Side-chain swaps in a minibinder against a DUF1877 family protein

The target was a DUF1877 family protein from Flavobacteriaceae, possibly a single domain of it.

Target sequence: MGQSSTFYEKKKTDFNKIKEDPSLFGITETESLETLEQNAFGIEFILKKMMDAKQHVLIEQIFHPKDYLGEKPDYENIDFNEFILDELEDKSIEFLAPDLILEMDNLLRSVKENELEKSYNFSELNSNGIYPENWHDNESSDQAFNCRHIAEGIEQLKSILDRAKKSGNYIFVFSG

Starting binder sequence: RRRRIDPGSGIAHARLTREFFELLARARGIDPADASDDYRREREAEISRKLSSKALEALINVLQ

All structures were computer models, and binding effects were predicted from their interfaces rather than measured.

Mutant 1. Swapping binder isoleucine 5 to methionine, glutamate 57 to leucine and leucine 63 to glutamate gave an interface predicted to be far less stable than the starting design's. No reliable complex emerged. Ile5 and Glu57 had only grazed the target, whereas Leu63 had rested against target Phe80. A charge beside that aromatic ring may have been costly, though the swaps were not tested separately.

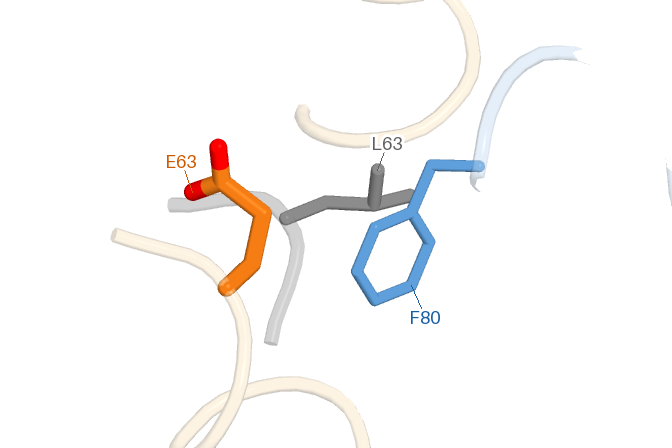
Binder leucine 63 to glutamate near target Phe80, with the old side chain gray, the new one orange and target residues blue. Each close-up shows one of several predicted models, with close polar atoms joined by dashes; a bond that most other predictions lack is treated as absent in the text.

Mutant 2. With lysine 54 to arginine and leucine 59 to isoleucine, the binder was predicted to hold the target more loosely. Its pose shifted. Arg54 kept the salt bridge to target Asp90 but lost the one to Glu94. Ile59 still met target Tyr75 and Leu88 but missed Phe80, which binder Val62 also left while gaining target Glu76. The starting design remained the current lead.

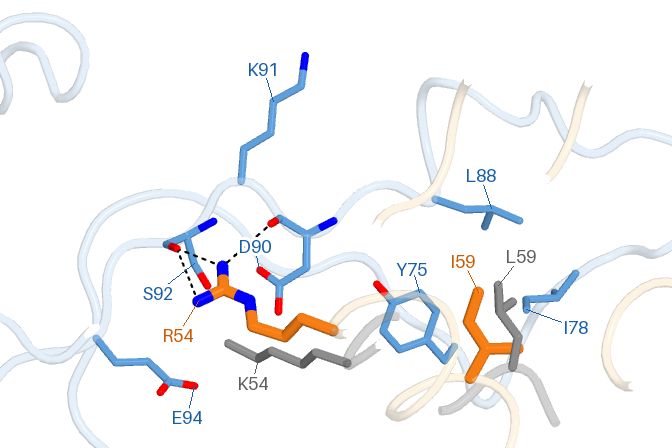
Binder lysine 54 to arginine and leucine 59 to isoleucine, with target Tyr75, Leu88, Asp90, Ser92 and Glu94.

Mutant 3. Set against the current lead, arginine 3 to valine, lysine 50 to tyrosine and valine 62 to methionine gave far inferior predicted binding. Binder Arg3 had made no lasting contact, Lys50 had formed a salt bridge with target Asp86, and Val62 had sat against target Tyr75 and Phe80. The mutant could not be placed with confidence, so the cause stayed unclear.

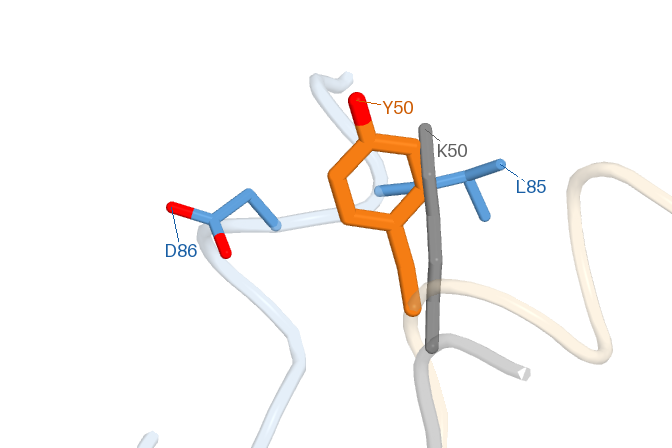
Binder lysine 50 to tyrosine, with target Leu85 and Asp86.

Mutant 4. With arginine 3 to tyrosine, arginine 28 to tryptophan and lysine 50 to histidine, the modelled complex seemed about as tightly bound as before. In a shifted pose, Trp28 hydrogen-bonded to the backbone of target Phe80 and leaned on Phe83, while binder Phe20 reached Phe80. His50 still touched target Leu85 and Asp86 but without the salt bridge, and Tyr3 stayed unengaged. Gains and losses may have cancelled, and the swaps were not kept.

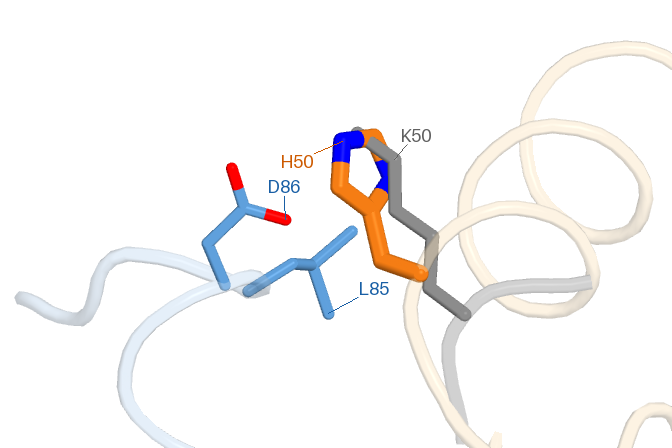
Binder lysine 50 to histidine, with target Leu85 and Asp86.

Mutant 5. After isoleucine 47 to leucine and alanine 55 to leucine, the predicted interaction was greatly weakened. No dependable pose was found. Ile47 had contacted target Leu85, and Ala55 had lain against target Glu89. Either new side chain might have fitted poorly, but the result could not distinguish them.

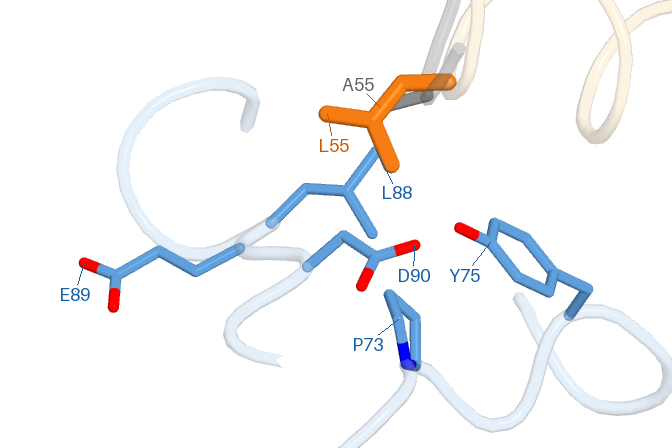
Binder alanine 55 to leucine, with target Tyr75, Leu88, Glu89 and Asp90.

Mutant 6. The interface after arginine 28 to glutamine and lysine 50 to tyrosine was predicted to be more stable. Where Arg28 had only brushed the target, Gln28 hydrogen-bonded to the Phe80 backbone. Tyr50 lay against target Leu85 and Asp86, plausibly covering the leucine with its ring. The pose moved and two salt bridges disappeared, binder 50 to Asp86 and binder Lys54 to target Glu94, so neither seemed essential. Tyr50 alone now looked an unlikely explanation for mutant 3. This became the current lead.

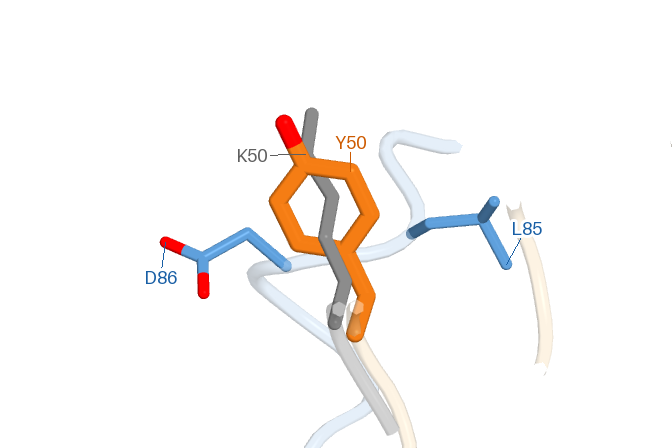
Binder lysine 50 to tyrosine, with target Leu85 and Asp86.

Mutant 7. With alanine 12 to serine, alanine 14 to aspartate and serine 53 to tyrosine, the binder was expected to grip more tightly. None of these positions had held a steady contact. Now Tyr53 met target Phe41, ring against ring, and Ser12 touched target Tyr131, while Asp14 stayed free. Binder Gly10 gained a backbone-to-backbone hydrogen bond with Tyr131, and binder His13 packed against target Gln3 and bonded to it through its backbone. The broader interface probably explained the gain, and all three swaps were carried forward.

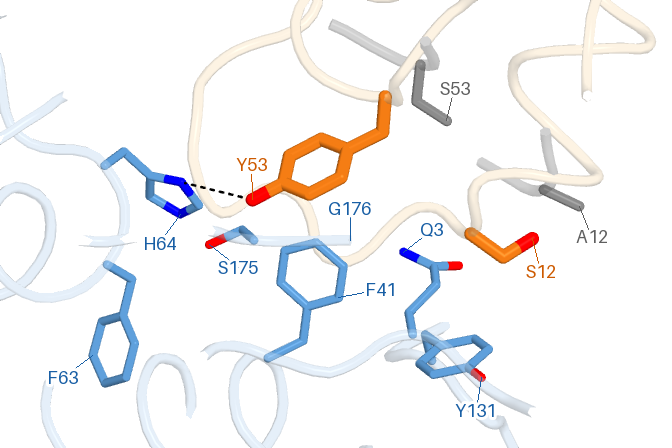
Binder serine 53 to tyrosine and alanine 12 to serine, with target Gln3, Phe41 and Tyr131.

Mutant 8. Glycine 8 to serine with alanine 55 to serine gave predicted binding inferior to the current lead's. Ser8 hydrogen-bonded to target Glu60, and Ser55 to target Tyr75, Glu89 and the Asp90 backbone. However, binder Lys54 lost its packing against target Glu94, and Val62 left target Phe80. Extra hydrogen bonds did not guarantee a better interface, and the pair was dropped.

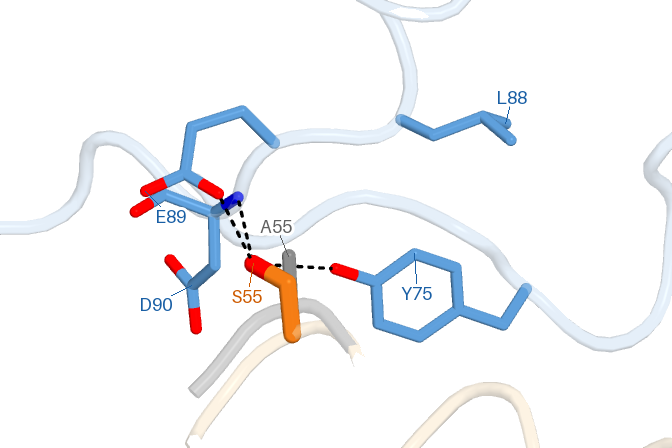
Binder alanine 55 to serine, with target Tyr75, Leu88, Glu89 and Asp90.

Mutant 9. With alanine 55 to serine and glutamate 57 to valine, the modelled complex seemed more tightly bound. Ser55 kept alanine's contact with target Glu89 and added hydrogen bonds to it and to the Asp90 backbone. Val57 made no steady contact, though removing a negative charge may have helped against this acidic target. The gain came despite binder Asp6 nearing target Glu60 and Lys54 losing its packing against target Glu94. Since Ser55 also appeared in mutant 8, it could not take sole credit. This became the current lead.

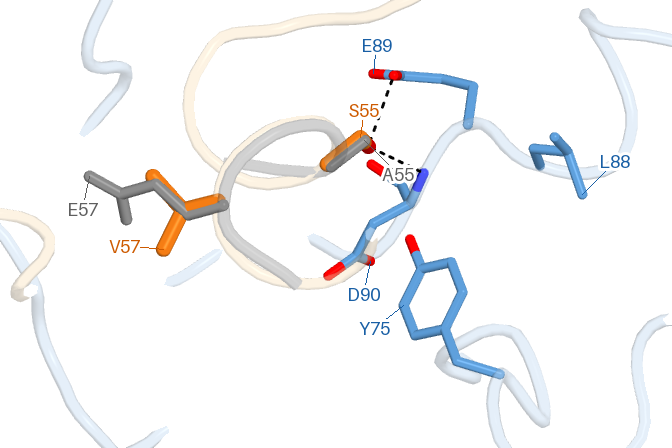
Binder alanine 55 to serine and glutamate 57 to valine, with target Tyr75, Leu88, Glu89 and Asp90.

Mutant 10. After serine 12 to tyrosine, serine 55 to glycine and leucine 63 to phenylalanine, the predicted interaction was sharply weakened. The models gave no trustworthy arrangement. Glycine removed the hydroxyl that had bonded to target Glu89 and may have loosened the binder's third helix. The larger rings could also have crowded target Tyr131 and Phe80.

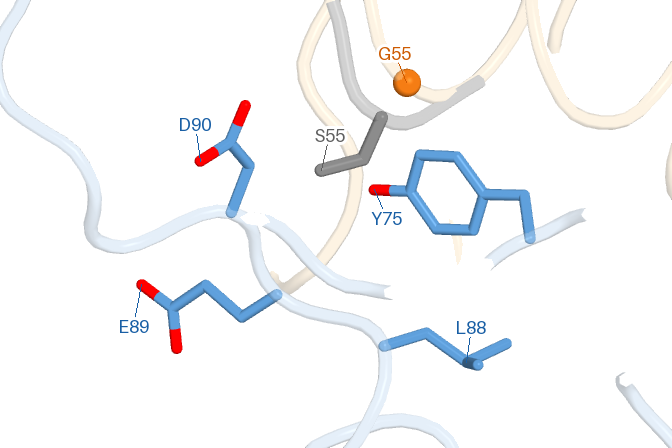
Binder serine 55 to glycine, with target Tyr75, Leu88, Glu89 and Asp90.

Mutant 11. The interface after proline 7 to threonine and alanine 25 to isoleucine was predicted to be less stable. Thr7 touched target His64 as proline had, and position 25 stayed unengaged, so the contacts did not explain the decline. Proline may have usefully stiffened its loop. The current lead stood.

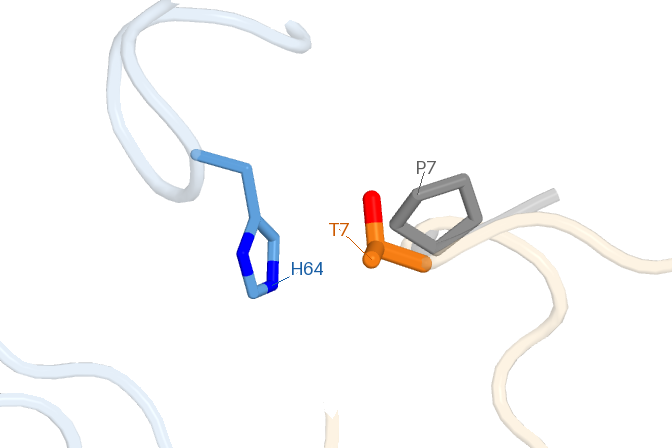
Binder proline 7 to threonine, with target His64.

Mutant 12. With glycine 8 to serine and histidine 13 to valine, the binder was predicted to bind much like the current lead. Ser8 hydrogen-bonded to target Glu44 and touched Glu60, and binder Pro7 gained a backbone bond to target His64. Val13 kept both the packing and the backbone bond with target Gln3, suggesting that histidine's ring was dispensable. Neither swap was kept.

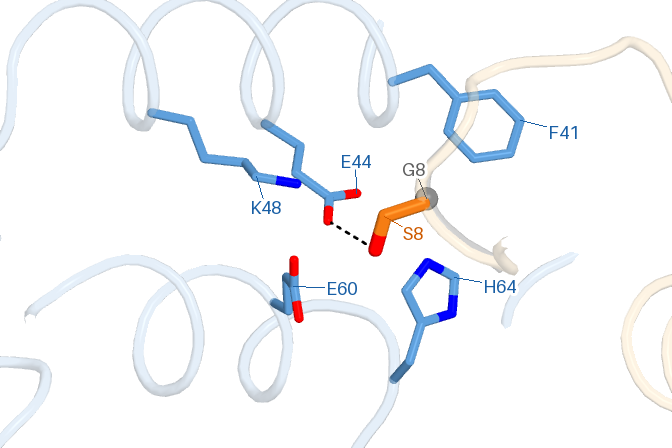
Binder glycine 8 to serine, with target Glu44, Glu60 and His64.

Mutant 13. Glycine 10 to serine with lysine 54 to phenylalanine gave far inferior predicted binding. Lys54, although near target Lys72, had formed salt bridges with Asp90 and Glu94 in the current lead and hydrogen bonds with Ser92. Uncharged Phe54 held none of these. Ser10 touched target Ile130 but lost the Tyr131 backbone bond, while binder Pro7 and His13 came off target His64 and Gln3. Binder Phe20 reached target Phe80, apparently too little to offset damage in two regions.

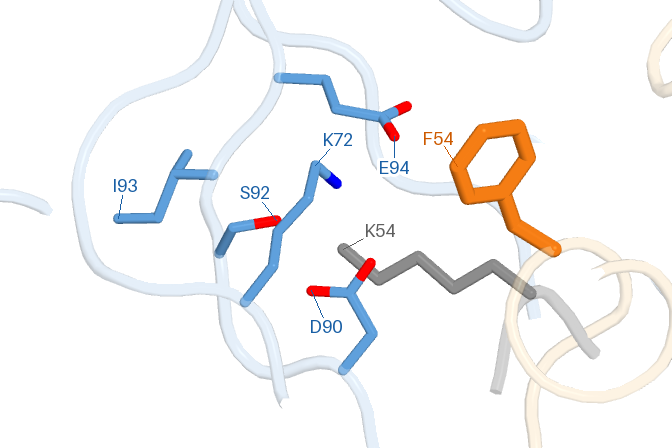
Binder lysine 54 to phenylalanine, with target Lys72, Asp90, Ser92 and Glu94.

Mutant 14. With arginine 43 to asparagine and leucine 51 to glutamine, the modelled complex seemed more loosely bound. Position 43 had been marginal and made no steady contact afterwards. Gln51 stayed against target Leu85 and Leu88, bonding to the Leu85 backbone, but left Glu89. Binder Ser52 and Ser55 also lost their hydrogen bonds to Glu89, although Phe20 gained target Phe80. Leucine may have held this turn in place better than a polar side chain did.

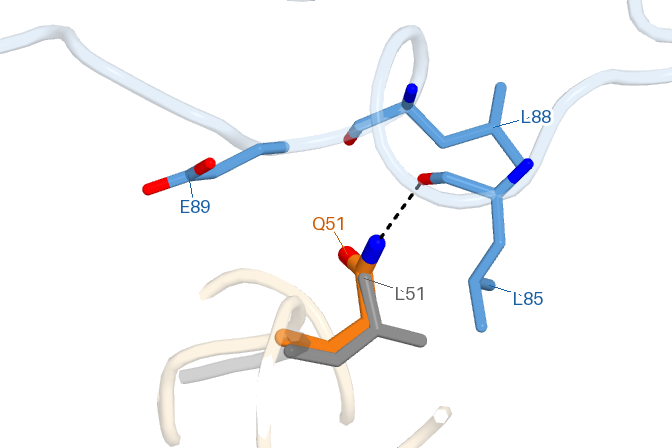
Binder leucine 51 to glutamine, with target Leu85, Leu88 and Glu89.

Mutant 15. After proline 7 to threonine, glycine 8 to serine and threonine 17 to isoleucine, the predicted interaction was weakened. Thr7 kept target His64, Ser8 again bonded to target Glu44, and Ile17 made no lasting contact. Binder Asp6 moved away from target Glu60, but Ile47 lost target Leu85. Both mutants carrying Thr7 had declined, which cast suspicion on it without isolating it.

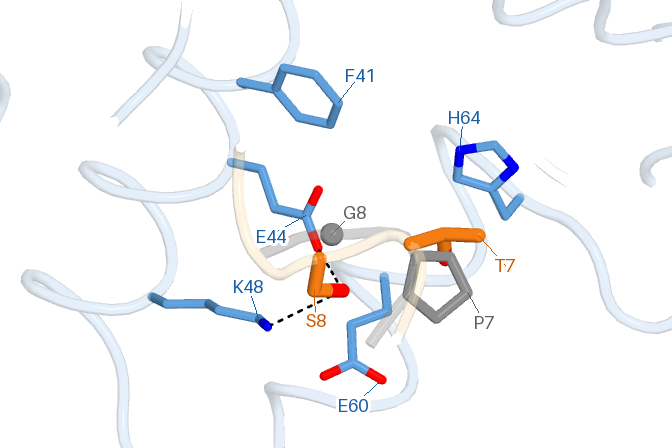
Binder glycine 8 to serine and proline 7 to threonine, with target Glu44, Glu60 and His64.

Mutant 16. The interface after arginine 18 to glutamate and lysine 54 to arginine was predicted to be about as stable as before. Position 18 stayed out of contact. Arg54 kept the salt bridges to target Asp90 and Glu94 and bonded to the backbones of Asp90 and Ser92. Either positive side chain seemed suitable, hinting that Ile59 had been the problem in mutant 2, albeit in a different background. The current lead was unchanged.

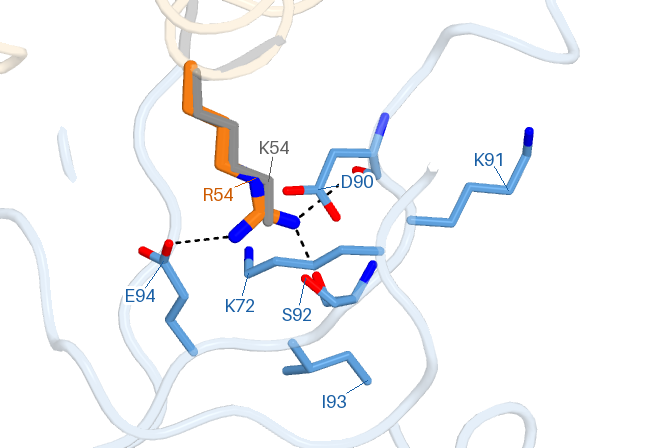
Binder lysine 54 to arginine, with target Lys72, Asp90, Ser92 and Glu94.

Mutant 17. With glycine 10 to tryptophan and serine 12 to asparagine, the binder was expected to hold on far more loosely. Trp10 lost the backbone bond to target Tyr131 and found no replacement. Asn12 only skimmed Tyr131 and target Gln3, and binder His13 stopped packing against Gln3. As with Ser10, the loss suggested that this loop relied on glycine's small size or backbone freedom.

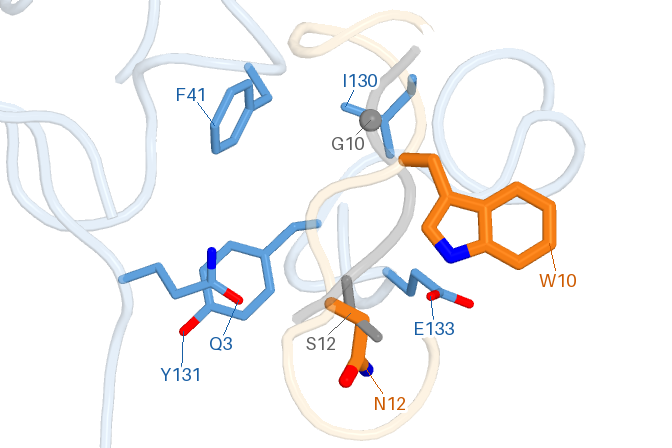
Binder glycine 10 to tryptophan and serine 12 to asparagine, with target Gln3, Ile130 and Tyr131.

Mutant 18. Serine 55 to tyrosine with alanine 58 to methionine gave inferior predicted binding. Tyr55 spread across target Pro73, Tyr75 and Leu88 to Asp90, making backbone hydrogen bonds, and Met58 kept target Tyr75. Binder Phe20 and Leu59 gained aromatic contacts, but binder Glu46 left target Leu85, and Leu51 left Leu88 and Glu89. The added bulk may have displaced established packing.

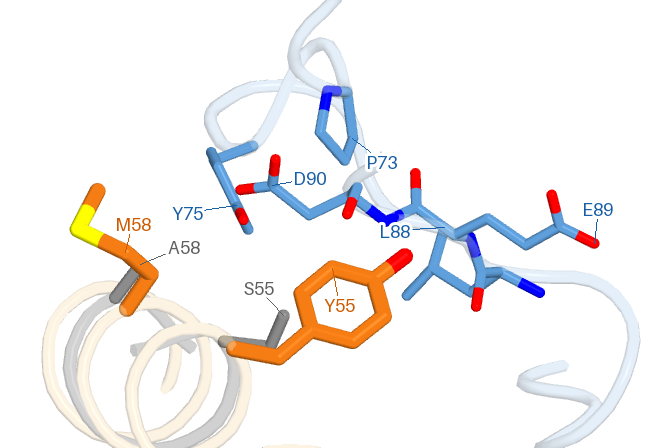
Binder serine 55 to tyrosine and alanine 58 to methionine, with target Pro73, Tyr75, Leu88, Glu89 and Asp90.

Mutant 9 was the best design overall, combining its swaps with those of mutants 6 and 7. Its interface was confidently modelled, and its predicted binding was far better than the starting design's.

Final binder sequence: RRRRIDPGSGISHDRLTREFFELLARAQGIDPADASDDYRREREAEISRYLSYKSLVALINVLQ

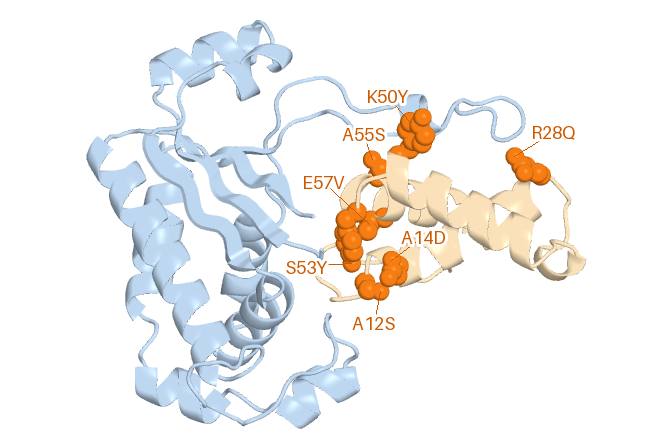
The final complex, with the target pale blue, the binder pale orange and side chains that differ from the start as orange spheres.

The predictions favored nonpolar cover for target Tyr75, Phe80, Phe83, Leu85 and Leu88, supplied by binder Leu24, Ile47, Tyr50, Leu51, Ala58, Leu59, Val62 and Leu63, with Gln28 bonding to the Phe80 backbone. The neighboring acidic stretch suited small hydroxyl side chains at binder 52 and 55 for target Glu89, and lysine or arginine at 54 for Asp90 and Glu94. Elsewhere, the favored design placed Tyr53 against target Phe41, Pro7 against His64, Gly10 and Ser12 against Tyr131, His13 against Gln3, and Arg15 in a salt bridge with Glu133.

The predictions argued against replacing binder Gly10 or Pro7, removing the charge at 54, putting polar residues at 51 or 63, or adding bulk at 55. Because every swap was tested alongside others, these preferences remained inferences.